# Fitting an antibody Fv to a helix and its flanking loops on a PepSY domain-containing protein

This site posed a problem of mixed chemistry. The target, a PepSY domain-containing protein from Hyphomicrobium, presented a helix with hydrophobic side chains close to charged and polar ones, bordered by loops carrying methionine, proline and acidic residues. Covering such a surface means excluding water from the greasy parts without leaving buried polar groups short of partners.

All structures and outcomes here were computed rather than measured, with binding predicted from a model's scoring of the interface.

Target sequence: MLNALTSGVPDAQAQAPVQVASSDEEMPAEIIAVQIRKQGYECINPKSAKRDPKASEADLPVWILTCENATYRVRLVGDMADHVEKL

Starting Fv: VH: EVQLVQSGAEVKKPGESLKISCKGSGYDVTKYFIGWVRQMPGKGLEWMGMIYFNSGNEYYSEKFKVQVTISADKSISTAYLQWSSLKASDTAMYYCARLVVTLTYYFDYWGQGTLVTVSS VL: DIVMTQTPLSLSVTPGQPASISCRSSQSLLAKNGVTNLHWYLQKPGQSPQLLIYEGSKKFSGVPDRFSGSGSGTDFTLKISRVEAEDVGVYYCMQGSNLPLTFGQGTKVEIK

Numbering runs sequentially along each chain, with no antibody scheme applied. Binder residues are marked VH or VL, and residues without a chain label belong to the target.

## Step 1: VH E58T

Replacing this CDR-H2 glutamate with threonine made the Fv more likely to bind, by the model. Neither side chain held a steady contact with the target, but the pose shifted. The VH L103 backbone gained a hydrogen bond to K38 and VL N98 gained one to Q35, while the VL S97 backbone lost its bond to K38.

Any benefit was probably indirect, since no local contact accounted for it. VH T58 was carried forward.

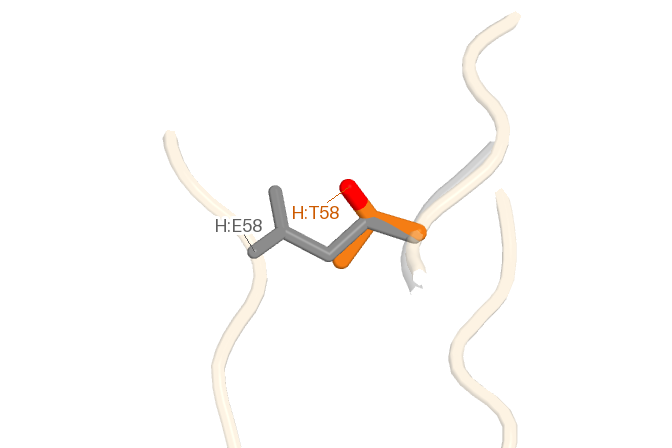
VH E58T, with the old binder laid onto the new pose, the old side chain gray and the new one orange; target residues, blue in these close-ups, are too distant to appear here. The close-ups each come from a single predicted structure, whose polar contacts are dashed; the description keeps to bonds found in a majority of the models.

## Step 2: VH N57W

Tryptophan at the neighbouring CDR-H2 position was far superior by the score. The asparagine had rested against P28 alone. In a shifted pose, the tryptophan lay against S22, M27 and P28, and its backbone hydrogen-bonded to S22, although VH Y59 lost contact with P28.

A broad indole ring suits methionine and proline, and wider coverage of the loop before the helix probably explained the gain. This became the best design so far.

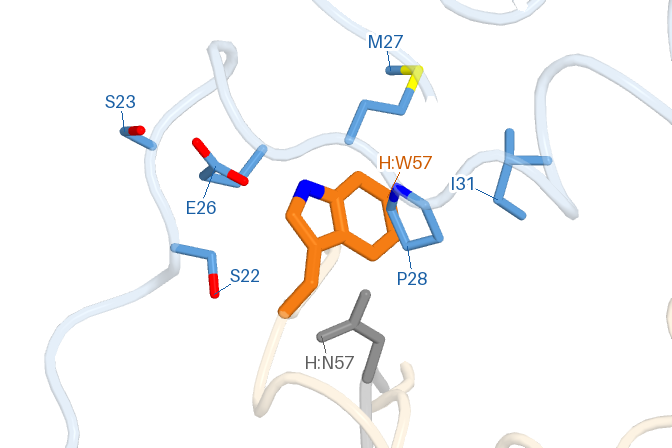
VH N57W with target residues S22, S23, E26, M27, P28 and I31.

## Step 3: VL N33P

With proline in CDR-L1, the Fv was far less likely to bind, by the model. VL N33 had nestled against R37 and K38, hydrogen-bonding to the R37 backbone and pairing its own main chain with that of K38.

The variant could not be placed reliably on the target, so its contacts were unknown. Proline lacks both a backbone NH and a side-chain amide, and it restricts loop shape, any of which could have undone this arrangement. The asparagine stayed.

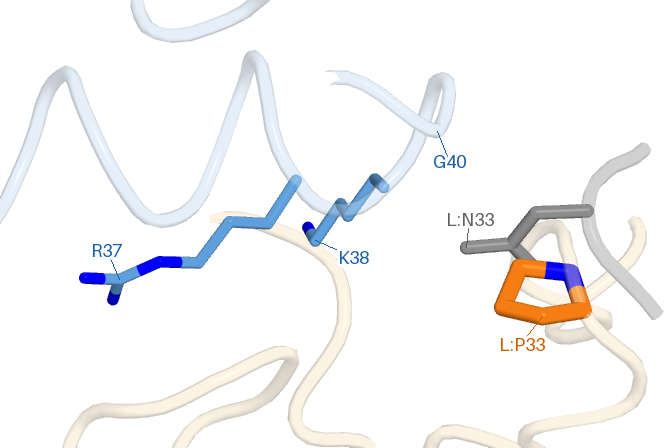
VL N33P beside target R37, K38 and G40.

## Step 4: VH S55D

An aspartate here in CDR-H2 left the design about level by the score. The serine had only grazed P28. After the change, the pose moved and the new carboxylate sat near E26, another negative charge.

Such a pairing is usually unfavorable, but exposure to water may have softened the repulsion. The change was not kept.

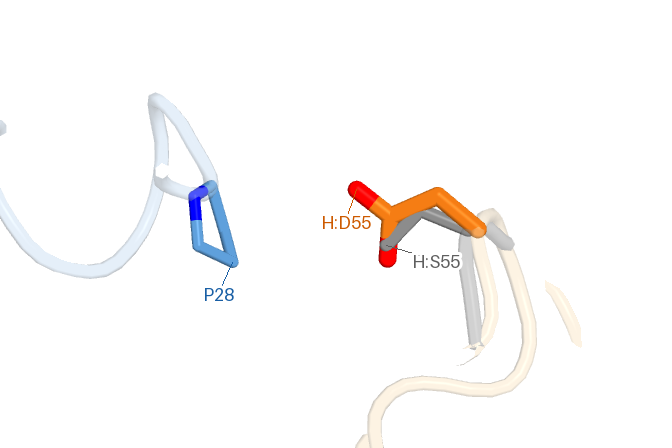
VH S55D near target P28, with the old binder laid onto the new pose.

## Step 5: VL N37E and VL S97E

Placing glutamates in CDR-L1 and CDR-L3 together gave a design far inferior by the score. VL N37 had hydrogen-bonded to K38, and VL E37 instead pressed against that lysine in a salt bridge. At VL position 97, the backbone hydrogen bond switched from Q35 to K38. The pose also shifted, VH Y105 lost its bond to D79, and VL N98 lost its bonds to Q35 and D79.

The salt bridge apparently did not compensate for the disrupted polar network. Neither change was tested alone, so the blame could not be divided, and both were dropped.

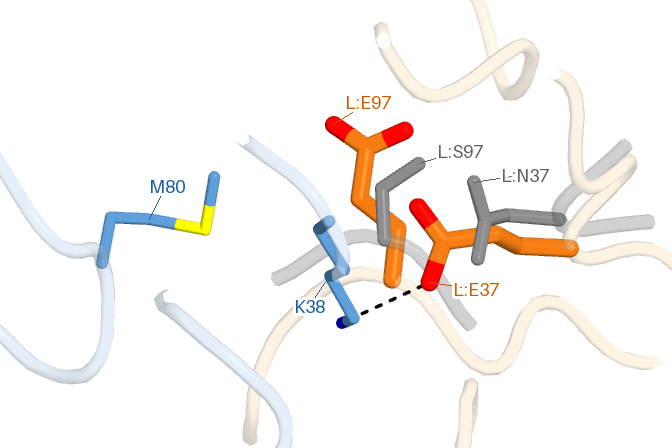
VL S97E and VL N37E with target K38 and M80.

## Step 6: VH W57I

By the model, exchanging the CDR-H2 tryptophan for isoleucine made binding far less likely. The contacts of VH W57 with S22 and M27 disappeared, including the backbone hydrogen bond. In the altered pose, isoleucine touched E26 and P28, while VH Y59 picked up M27.

Both asparagine and isoleucine thus fared much worse than tryptophan here. That suggested the ring's size and flat shape mattered beyond simple hydrophobicity. VH W57 was retained.

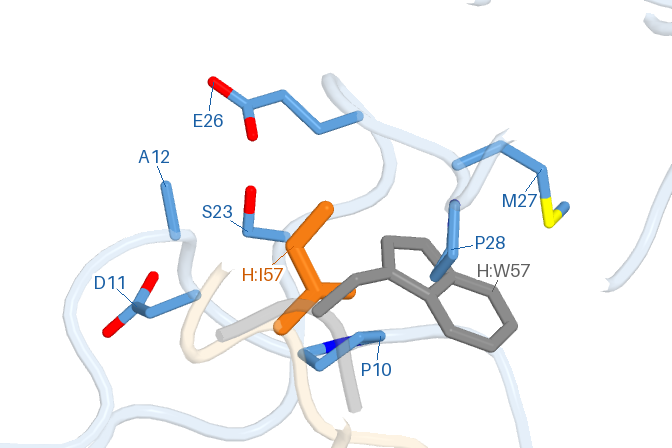
VH W57I among target residues including S23, E26, M27 and P28.

## Step 7: VL N98H

Histidine at this CDR-L3 position was inferior by the score. The asparagine had linked Q35 and D79 through hydrogen bonds. Histidine kept the bond to D79 and leaned on D79 and M80, but it gave up Q35, and VH Y105 lost its own bond to D79.

A compact amide that both donates and accepts hydrogen bonds seemed to fit this junction better than a bulkier ring. The best design so far was unchanged.

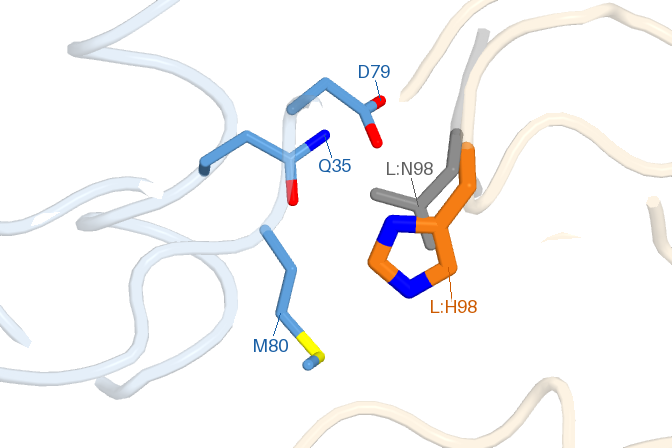
VL N98H with target Q35, D79 and M80.

## Step 8: VL A31D

The Fv was about as likely to bind, by the model, with aspartate replacing this CDR-L1 alanine. Both residues lay against K38, and no salt bridge appeared despite the opposite charges. As the pose shifted, VH L103 came away from R37, and VL N33 lost its hydrogen bonds to the backbones of R37 and K38.

The contacts did not explain why those losses cost so little. Alanine remained in place.

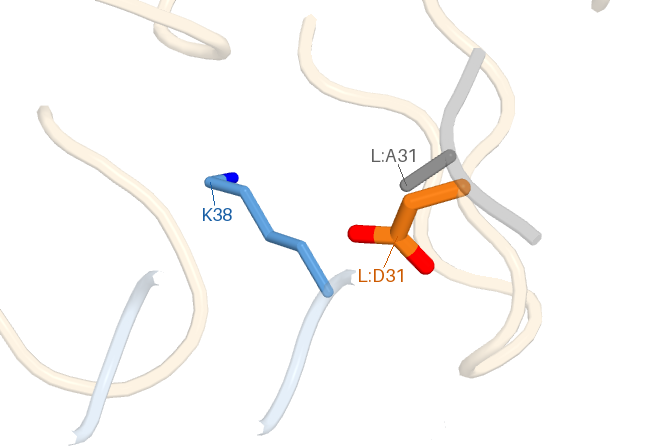
VL A31D next to target K38.

## Step 9: VL N98S

Shortening the CDR-L3 asparagine to serine made the design less likely to bind, by the model. The hydrogen bonds to Q35 and D79 vanished, leaving the serine in contact with M80.

Its hydroxyl probably could not span the same distance as the amide. Together with the histidine result, this pointed to a need for asparagine's particular reach and geometry, and VL N98 was kept.

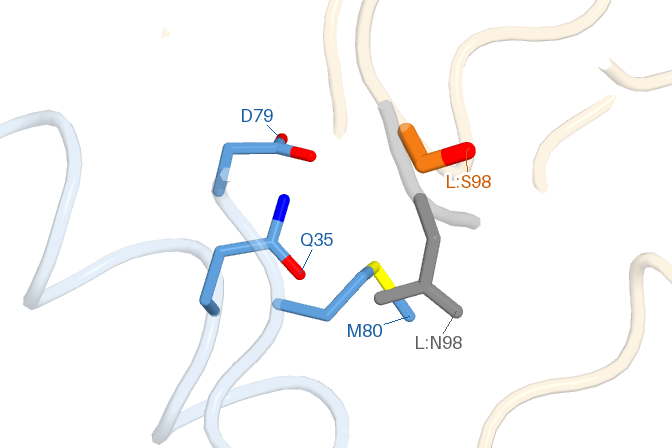
VL N98S shown with target Q35, D79 and M80.

## Step 10: VH T102V and VL S97L

Valine in CDR-H3 combined with leucine in CDR-L3 proved superior by the score. VH V102 made the same backbone hydrogen bond to R37 as the threonine had. VL L97 preserved the serine's backbone bond to Q35, added one to K38, and settled against that lysine.

Lysine has a long hydrocarbon stem that can pair well with leucine. This was a plausible source of the gain, but the valine may also have contributed, since neither change was isolated. Both joined the best design so far.

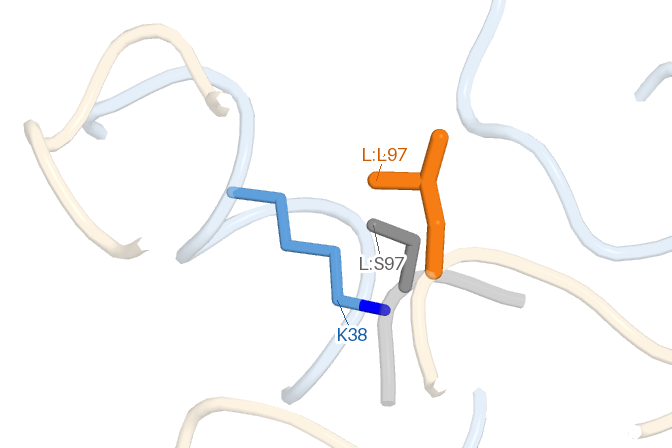
VL S97L beside target K38.

## Step 11: VH S55M

Methionine at this CDR-H2 position made no real difference by the score. Where serine had merely brushed Q19 and P28, the longer side chain lay along E26, M27 and P28. VH V101 also gained contact with E30.

The cost of ordering a flexible side chain may have offset the added packing. With aspartate also neutral, the position looked tolerant, and serine stayed.

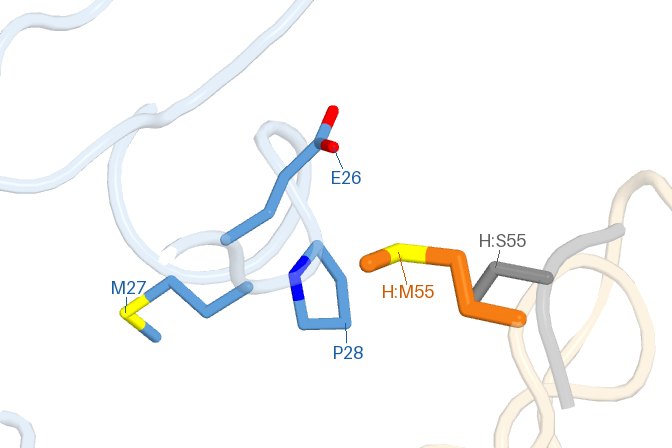
VH S55M with target E26, M27 and P28.

## Step 12: VL G96Q

Binding became far less likely, by the model, when glutamine replaced this CDR-L3 glycine. The backbone hydrogen bond to K38 survived. Elsewhere, VH W57 lost a contact with I31 that it had held in the best design so far.

That modest difference hardly explained so large a drop. Glycine may have allowed a backbone shape or tight fit that a side chain would disturb, and it was retained.

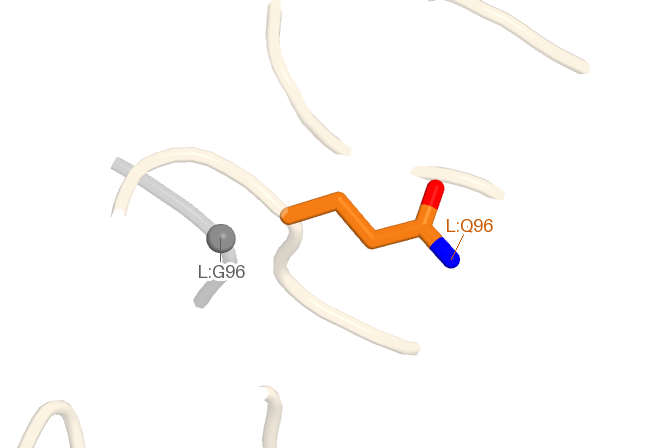
VL G96Q, with no target residue near enough to be drawn.

## Step 13: VH T58L and VL A31E

Leucine in CDR-H2 paired with glutamate in CDR-L1 came out far inferior by the score. VH T58 had by now been lightly touching A21 and S23, whereas leucine found no stable partner. VL E31 contacted K38 as alanine had, without a salt bridge. The pose moved, separating VH W57 from I31 and the VL L97 side chain from K38.

Lost packing on both chains may have driven the decline, but it could not be assigned to either change. Neither was kept.

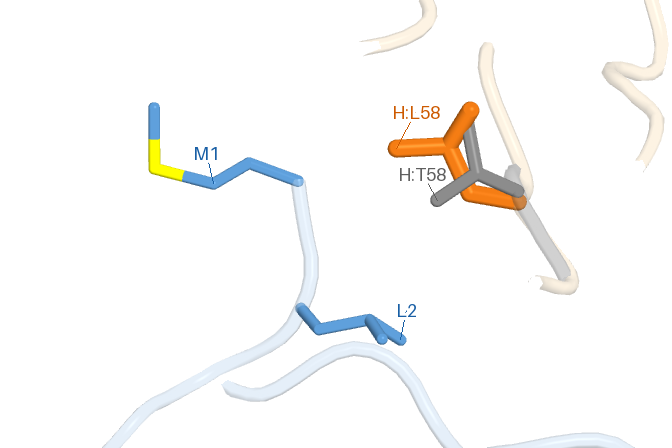
VH T58L with target M1 and L2, the old binder laid onto the new pose.

## Step 14: VH Y52H

Swapping this CDR-H2 tyrosine for histidine left the modelled likelihood of binding essentially unchanged. Tyrosine had touched P28 and E30 and hydrogen-bonded to E30. Histidine kept only the P28 contact, while VH V101 came into contact with E30.

The hydrogen bond therefore seemed dispensable, perhaps because water could satisfy the glutamate equally well. With no gain, VH Y52 remained.

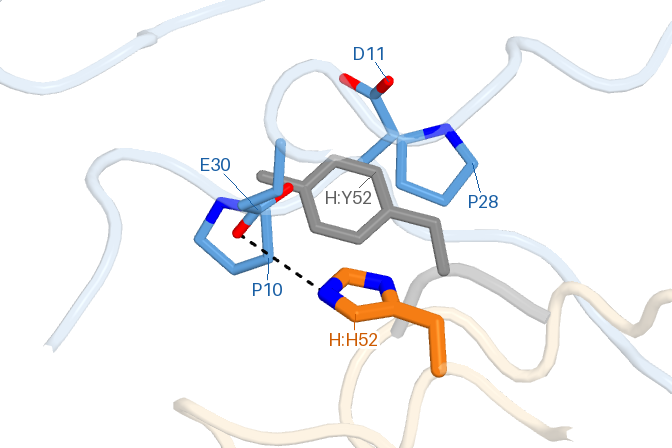
VH Y52H with target P10, D11, P28 and E30.

## Step 15: VL A31L and VL G96S

Enlarging these CDR-L1 and CDR-L3 residues together made the Fv far less likely to bind, by the model. Each kept its interaction with K38, through packing at VL position 31 and a backbone hydrogen bond at VL position 96. However, VL K32 and VL N33 lost their main-chain pairing with K38, and VH Y105 lost its bond to D79. VL N98 gained contact with M80.

Extra bulk may have crowded the loops around the lysine. The result was consistent with a need for glycine at VL position 96, though the leucine could also have been responsible. Both changes were discarded.

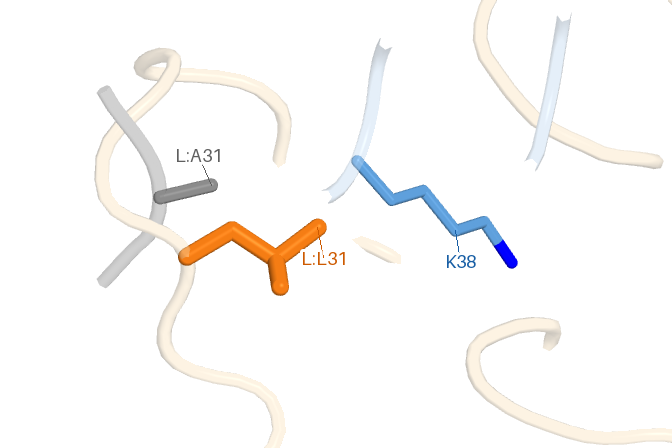
VL A31L next to target K38.

## The resulting design and what the target favored

The best design overall came from step 10 and carried VH N57W, VH E58T, VH T102V and VL S97L. It was far superior to the start by the score, and its interface was predicted with confidence.

Final Fv: VH: EVQLVQSGAEVKKPGESLKISCKGSGYDVTKYFIGWVRQMPGKGLEWMGMIYFNSGWTYYSEKFKVQVTISADKSISTAYLQWSSLKASDTAMYYCARLVVVLTYYFDYWGQGTLVTVSS VL: DIVMTQTPLSLSVTPGQPASISCRSSQSLLAKNGVTNLHWYLQKPGQSPQLLIYEGSKKFSGVPDRFSGSGSGTDFTLKISRVEAEDVGVYYCMQGLNLPLTFGQGTKVEIK

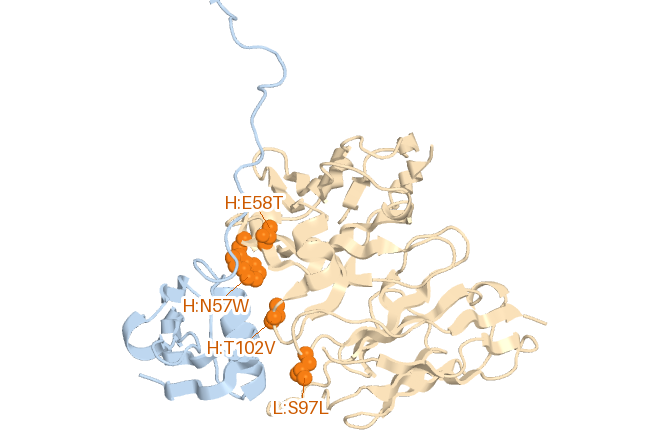
The whole final complex, with the target pale blue, the binder pale orange and side chains that differ from the start as orange spheres.

On the hydrophobic side, the predictions favored a large aromatic residue at VH position 57, where tryptophan finally covered S23, M27, P28 and I31 and hydrogen-bonded to the S23 backbone. VH F33, VH V101 and VH Y105 added cover over I31 and V34, though they were never varied. Threonine was preferred to glutamate at VH position 58, while VH positions 52 and 55 tolerated the changes tried.

At the end of the helix, the model favored a close fit rich in backbone hydrogen bonds. VH V102 and VH L103 met R37, while VL K32, VL N33, VL N37, VL G96 and VL L97 surrounded K38. The valine and the VL leucine were supported only as a pair. Nearby, the amide of VL N98 and the hydroxyl of VH Y105 linked Q35 and D79.

The predictions argued against proline at VL position 33, a side chain at VL position 96, histidine or serine at VL position 98, and a smaller residue at VH position 57. No design that added an acid near K38 came out ahead, even with a salt bridge. What they favored around that lysine was snug packing that left the surrounding hydrogen bonds intact.